Side-chain edits in an antibody Fv against a YdeI/OmpD-associated family protein

The starting design is an antibody Fv modelled against a YdeI/OmpD-associated family protein from Pseudomonadota, possibly a single domain of it. All structures and binding effects here come from computation, and experiments could tell a different story.

Target: IIAFASAADWEAWLGAQPRTSSGVWLKFAKKSSGIASVSQPEAVEGALCHGWIDGQSNPVDKDFWLIRFTPRKARSRWS

Starting Fv: VH: QVQLLQSGAELVRPGSSVKISCKASGYTFTSYGIHWVKQRPGQGLEWIGQINPKKGTAHYNGNFRDKATLTADKSSSTAYMHLSSLTSEDSAVYFCARTLPIAFVLGYWGQGTLVTVSA VL: DIQMTQSPASLSVSVGETVTITCRASENILNQLIWYQQKQGKSPQLLVYAADKLADGVPSRFSGSGSGTQYSLKINSLQSEDFGSYYCQHSFTLPLTFGAGTKLEIK

This is the structural model for those sequences.
Amino acid sequence: IIAFASAADWEAWLGAQPRTSSGVWLKFAKKSSGIASVSQPEAVEGALCHGWIDGQSNPVDKDFWLIRFTPRKARSRWS
Amino acid sequence: QVQLLQSGAELVRPGSSVKISCKASGYTFTSYGIHWVKQRPGQGLEWIGQINPKKGTAHYNGNFRDKATLTADKSSSTAYMHLSSLTSEDSAVYFCARTLPIAFVLGYWGQGTLVTVSA
Amino acid sequence: DIQMTQSPASLSVSVGETVTITCRASENILNQLIWYQQKQGKSPQLLVYAADKLADGVPSRFSGSGSGTQYSLKINSLQSEDFGSYYCQHSFTLPLTFGAGTKLEIK
Repeated sequence: IIAFASAADWEAWLGAQPRTSSGVWLKFAKKSSGIASVSQPEAVEGALCHGWIDGQSNPVDKDFWLIRFTPRKARSRWS
Repeated sequence: QVQLLQSGAELVRPGSSVKISCKASGYTFTSYGIHWVKQRPGQGLEWIGQINPKKGTAHYNGNFRDKATLTADKSSSTAYMHLSSLTSEDSAVYFCARTLPIAFVLGYWGQGTLVTVSA
Repeated sequence: DIQMTQSPASLSVSVGETVTITCRASENILNQLIWYQQKQGKSPQLLVYAADKLADGVPSRFSGSGSGTQYSLKINSLQSEDFGSYYCQHSFTLPLTFGAGTKLEIK
């Protein structure tokens, strides 16, 4: 589980990951918390730009929640 | 390089207030929250809260909700903590800190500001 | 709030000894555990984050371990510059809370 301070930090982390990564759980602060960290829309946008996809979400408490991010798997190849 | 420079020591009377500054340099001020931590003499560390400089919003430890007010000035890259209704329990060193790229990991610390509340 | 119980409160040891400091969280913090060193009169300094990741510039004689509710900081072959206070902190939820500290003194 990781909470990134900014979208730039998340995208830098994504750029360093191997294609074989098993993924990561990101921790997000809810808007009402007043916390400085990467937002869910920013994280989803950054993931898509790096070939990752969001998946399952899980609650934590009134301030935080989790989303699973994994590398997007290649579809079946024709050839 | 990231630096946090705090204002100097304060000697104040009970019932008064004080405002501590934390000037940031070496990074984009609005990209990271500034956290504040209290340390009483001979005692451990206590988290006060965090200011989001981009939005101007803060999150407080409930123990400090009626004691501390956190603000930030984007134009001067400076965070502030205002402490009100001071008592001897508020005599402490106060630190500001910034996170690593991973939130809530306090990697960069100011030098601390000693506040002494003298009856 | 998550309570962090740190032990021992103080420890008298000699240079060259190996030390283990422990930190127990009142609930599972999913490896969101940080260790700080604070020398007298100075600001805390980051040693370990994410339970077992050394911060940049921290000597390899320091190591963190643990999971769930129980975590440890180990210092192999103590050096004279290692004396001071050590604090754990969780970063899982708010408020952030610290252990009460371990003062490491020369014997």

Numbering runs sequentially along each chain. H: and L: mark the binder's heavy and light chains, and residues without a prefix belong to the target.

CDR-H3 lies along the target's N-terminal segment, making backbone hydrogen bonds to Ala3 and Ala5, while H:Tyr32 reaches the helical Asp9. CDR-H2 meets the stretch from Ser33 to Ala36. The light chain covers Ile1 and the strand residues Lys27 and Val60, and H:Phe104 and L:Leu94 both rest against Ile35 and Phe64.

The first mutant is H:p.Ala103Leu, in CDR-H3, where the alanine touches Ala3 and shares a backbone hydrogen bond with it. The edit is predicted to impair binding. Leucine keeps both interactions and reaches Phe4, Ala5 and Ser37, but H:Gln50 loses its bond to Ala36, H:His59 leaves Ile35 and H:Phe104 leaves Ala3. In this setting, the added bulk seems to unsettle its neighbors.

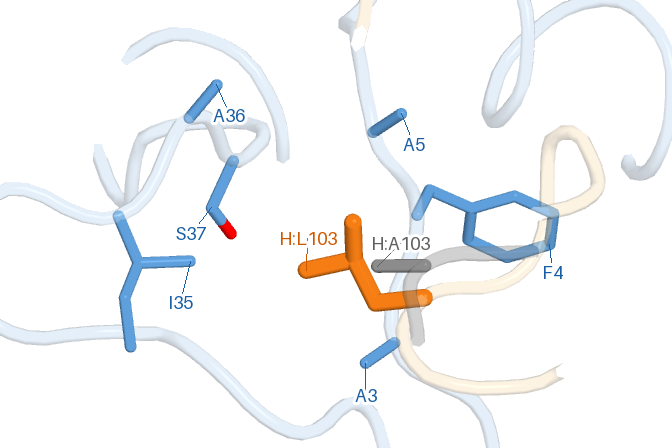
H:p.Ala103Leu near Ala3, Ala5 and Ser37, with the old side chain gray, the new one orange and target residues blue. In every panel, a dashed line is a polar contact in that particular model; the discussion ignores those that don't recur across predictions.

H:p.Asn52Leu/H:p.His59Asp changes CDR-H2, where the asparagine contacts Ala36 and the histidine lies against Ile35 and bonds to the Ser33 backbone. The pair is predicted to be strongly deleterious. No reliable binding mode emerges. A carboxylate beside hydrophobic Ile35 could be costly, but neither edit can be blamed individually.

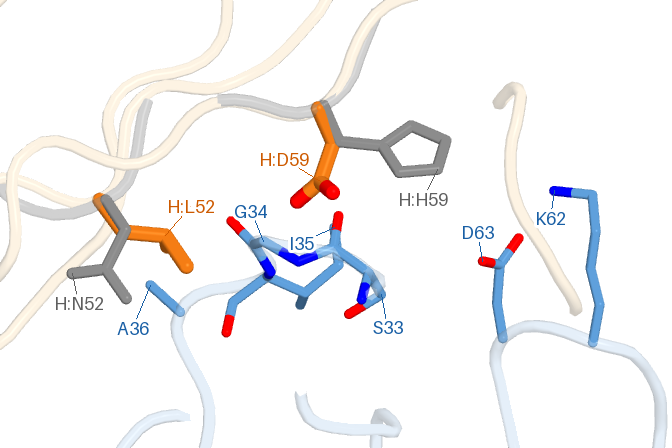
H:p.Asn52Leu/H:p.His59Asp overlaid on the earlier pose, beside Ser33, Ile35 and Ala36.

In CDR-L3, L:p.Phe92Ile replaces a ring that sits against Val60, at a position whose backbone bonds to Lys27. This is predicted to diminish binding sharply, and the Fv can no longer be placed with confidence. Isoleucine is still hydrophobic, so the site may need a ring's reach and flat face.

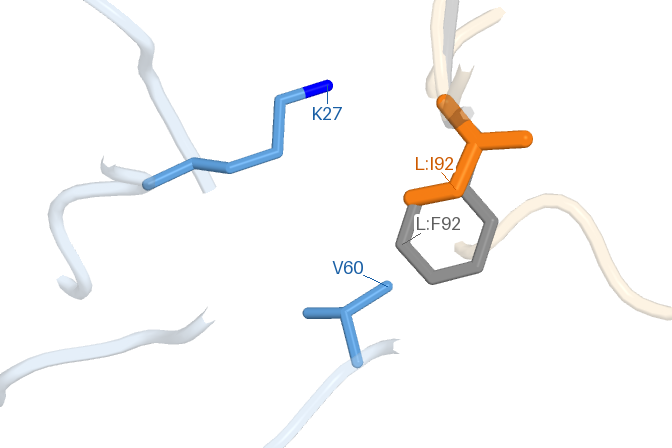
L:p.Phe92Ile with Lys27 and Val60.

H:p.Pro101Val alters the CDR-H3 proline that touches Asp9 and makes the backbone bond to Ala5. The mutant is predicted to destabilize the complex severely, leaving its geometry uncertain. Proline restricts backbone rotation and probably holds the loop in shape for pairing with the target.

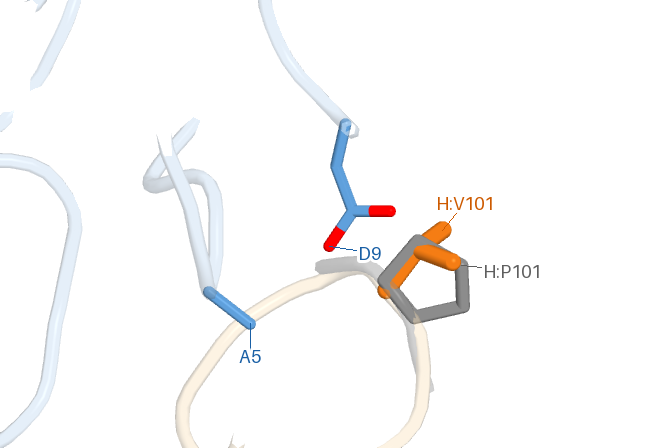
H:p.Pro101Val with Ala5 and Asp9.

Next is L:p.Ser91Arg, at a CDR-L3 serine that bonds to Lys27 through its backbone. It is predicted to impair binding badly. There is no dependable pose to inspect, though a long cationic side chain near a lysine could bring both crowding and repulsion.

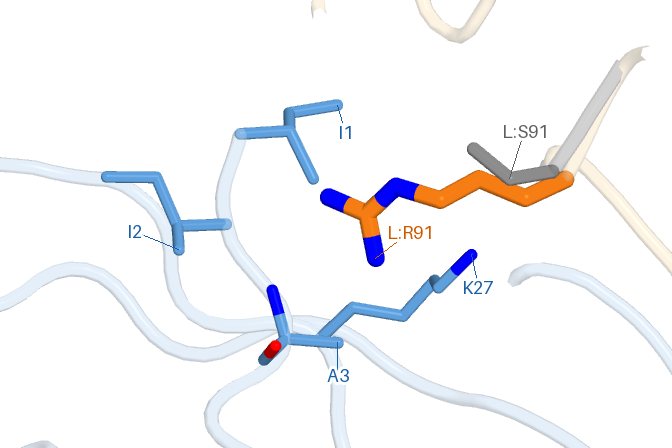
L:p.Ser91Arg superimposed on the earlier pose, near Ile1, Ala3 and Lys27.

H:p.Ala103Ile returns to the alanine paired with Ala3. The change is predicted to be deleterious. Isoleucine keeps the Ala3 interactions and adds Ala5, and H:Thr57 gains a bond to the Gly34 backbone. However, H:Gln50 loses Ile35 and Ala36, and H:Phe104 loses Ala3, again suggesting that bulk here disturbs the starting interface.

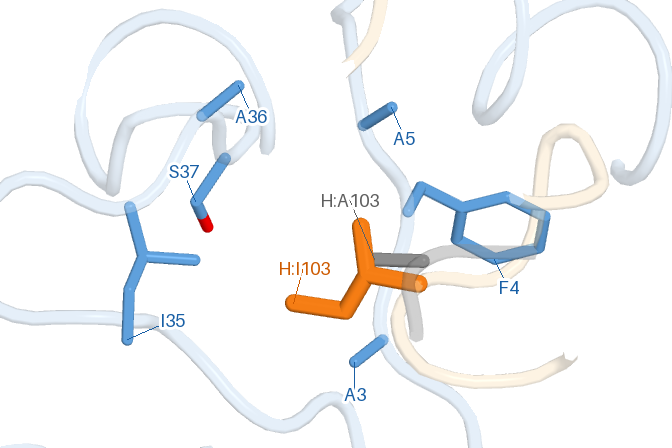
H:p.Ala103Ile among Ala3, Ala5 and Ile35.

With L:p.Phe92Ser, the ring against Val60 gives way to a small polar group. This is predicted to destabilize the complex greatly, and no convincing arrangement is found. Serine could still offer its backbone to Lys27, so the missing nonpolar surface is the likelier problem.

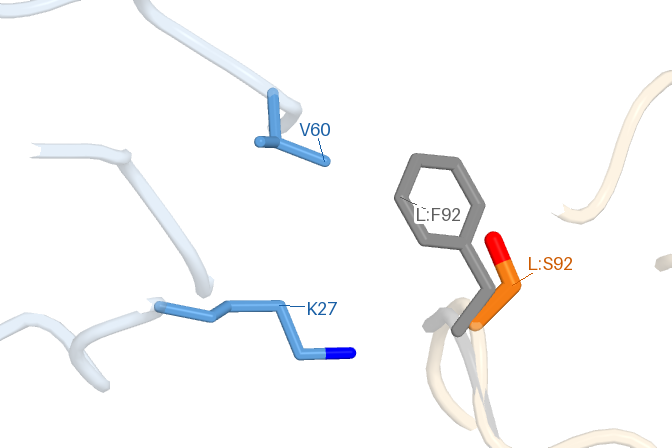
L:p.Phe92Ser beside Lys27 and Val60.

H:p.Gln50Tyr replaces the CDR-H2 glutamine that touches Ile35 and bonds to the backbone of Gly34 and Ala36. The edit is predicted to diminish binding drastically, with the docking left unresolved. A flexible amide can both donate and accept hydrogen bonds along a loop, in a geometry that a rigid phenol probably cannot copy.

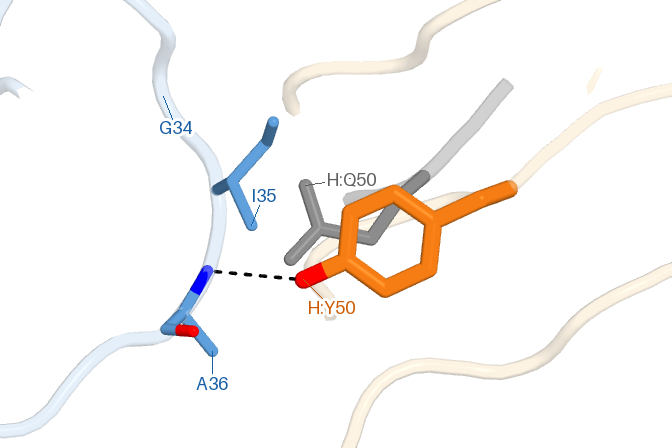
H:p.Gln50Tyr facing Gly34, Ile35 and Ala36.

L:p.Phe92Trp puts an indole in place of the phenyl ring that contacts Val60. It is predicted to boost binding greatly, and this mutant becomes the best design so far. Tryptophan retains Val60 and the backbone bond to Lys27, and now also lies against Ile1 and Lys27, although H:Phe104 loses Ala3. The broader ring likely covers more nonpolar surface, perhaps including the lysine's aliphatic stem.

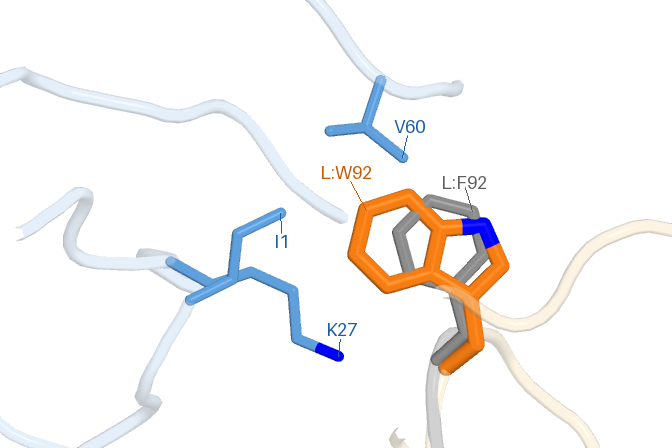
L:p.Phe92Trp with Ile1, Lys27 and Val60.

On that background comes H:p.Ala58Val/H:p.His59Ala. The alanine only grazes Ser33 and Gly34, while the histidine bonds to Ser33 and touches Ile35. Together the edits are predicted to improve binding, and both are carried forward. H:Val58 stays peripheral, H:Ala59 keeps Ile35 without the Ser33 bond, and H:Thr57 now contacts Gly34. A smaller residue at H:59 may let the loop settle better, but the contributions cannot be separated.

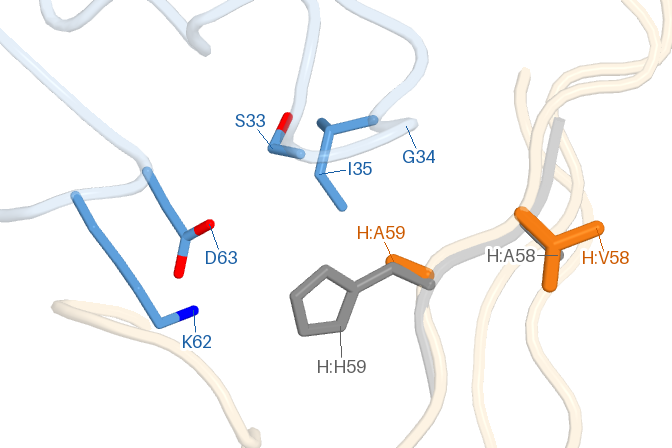
H:p.Ala58Val/H:p.His59Ala near Ser33, Gly34 and Ile35.

H:p.Leu100Arg changes a CDR-H3 leucine that merely brushes Ala5. It is predicted to be neutral and is not kept. Arginine is just as distant from the target, which probably explains why its charge matters little.

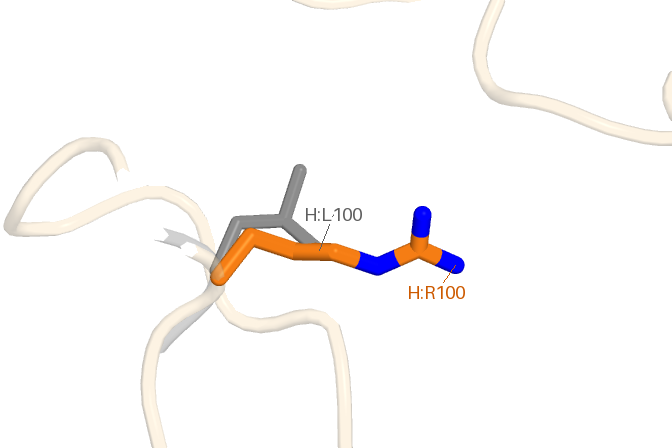
H:p.Leu100Arg, with no target residue close enough to be drawn.

In CDR-H1, H:p.Tyr32Leu replaces a tyrosine that contacts Ala5 and Asp9 and hydrogen-bonds to the aspartate. Compared with the best design so far, it is predicted to be highly deleterious. Leucine retains only Ala5. Being shorter and lacking a hydroxyl, it cannot partner the carboxylate, which likely accounts for the loss.

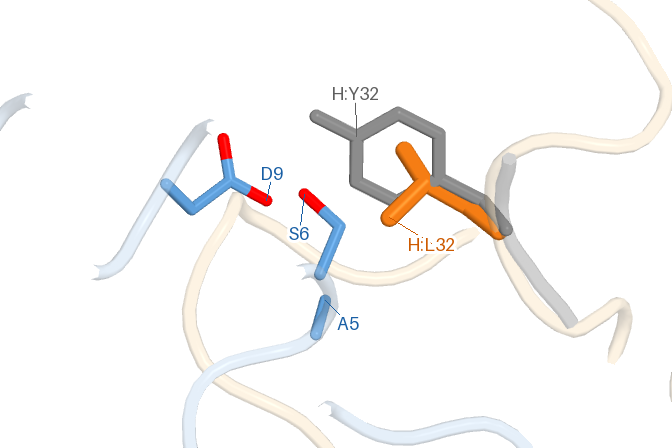
H:p.Tyr32Leu with Ala5, Ser6 and Asp9.

H:p.Ala103Leu is now tested with L:Trp92, H:Val58 and H:Ala59 in place, the alanine still pairing with Ala3. Here it is predicted to stabilize the complex, and it joins the best design so far. Leucine keeps the Ala3 interactions and reaches Ala5, Ile35 and Ser37. H:Thr57 loses Gly34, L:Leu30 loses Ile1 and L:Trp92 loses a contact with Leu66, but this time H:Gln50 keeps its bond to Ala36. The intervening edits may let leucine fit against Ile35, though which of them matters is unknown.

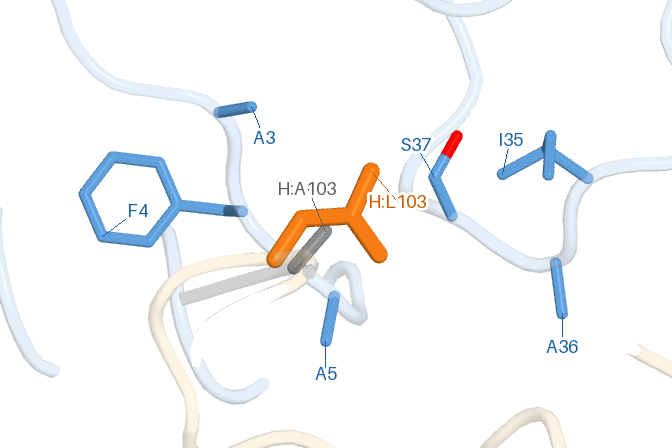
H:p.Ala103Leu on the edited background, with Ala3, Ala5, Ile35 and Ser37.

L:p.Trp92Val exchanges the indole spanning Ile1, Lys27 and Val60 for a short branched side chain. This is predicted to impair binding heavily. Only the backbone bond to Lys27 survives, and L:Gln32 switches its hydrogen bond from Ile1 to Lys27. As with isoleucine and serine, the position appears to miss its aromatic surface.

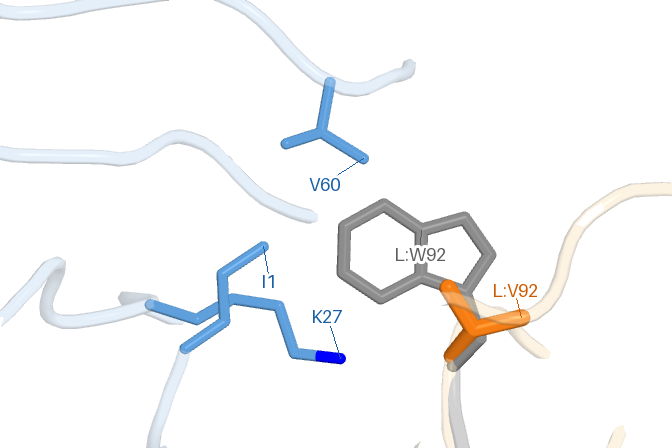
L:p.Trp92Val near Ile1, Lys27 and Val60.

H:p.Asn52Met lengthens the CDR-H2 residue that touches Ala36. It is predicted to diminish binding and is dropped. Methionine adds Ile35, while H:Thr57 regains Gly34 and L:Leu30 regains Ile1. However, H:Gln50 loses its Ala36 bond, H:Leu103 leaves Ile35 and L:Leu94 loses a contact with Asp63. The longer side chain may displace more useful interactions than it brings.

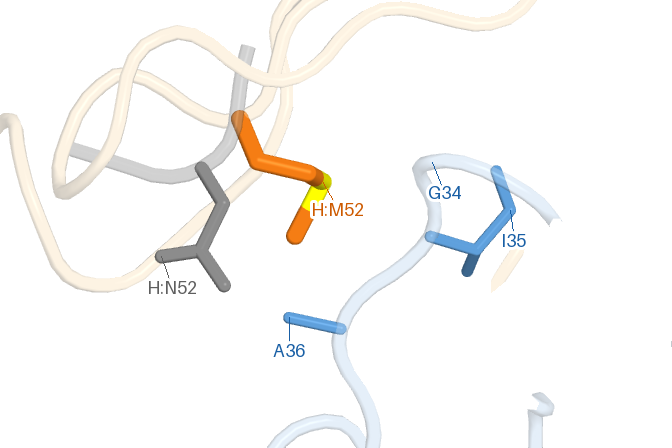
H:p.Asn52Met with Gly34, Ile35 and Ala36.

The best design overall carries H:p.Ala58Val/H:p.His59Ala/H:p.Ala103Leu/L:p.Phe92Trp. It is predicted to bind far better than the start, with a confidently modelled interface.

Final Fv: VH: QVQLLQSGAELVRPGSSVKISCKASGYTFTSYGIHWVKQRPGQGLEWIGQINPKKGTVAYNGNFRDKATLTADKSSSTAYMHLSSLTSEDSAVYFCARTLPILFVLGYWGQGTLVTVSA VL: DIQMTQSPASLSVSVGETVTITCRASENILNQLIWYQQKQGKSPQLLVYAADKLADGVPSRFSGSGSGTQYSLKINSLQSEDFGSYYCQHSWTLPLTFGAGTKLEIK

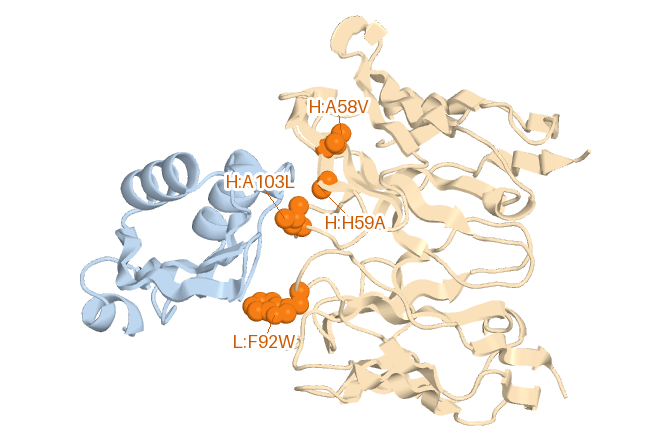
The whole final complex, with the target pale blue, the binder pale orange and side chains that differ from the start as orange spheres.

For this target, the predictions favor a large aromatic at L:92, preferably tryptophan, across Ile1, Lys27 and Val60. They also favor keeping the hydrogen-bonding framework: H:Tyr32 toward Asp9, H:Gln50 along the Gly34 to Ala36 backbone, a small L:Ser91 beside Lys27, and H:Pro101 in the CDR-H3 stretch that pairs with Ala3 and Ala5. Around Ile35 they prefer nonpolar side chains, with H:Phe104 and L:Leu94 left as they are, H:Ala59 accompanied by H:Val58, and leucine at H:103 only alongside the other retained edits. They argue against small or branched residues at L:92, arginine at L:91, tyrosine at H:50 and larger hydrophobic replacements for H:Asn52. Added contacts tend to be disfavored when they come at the cost of the bond from H:Gln50 to Ala36.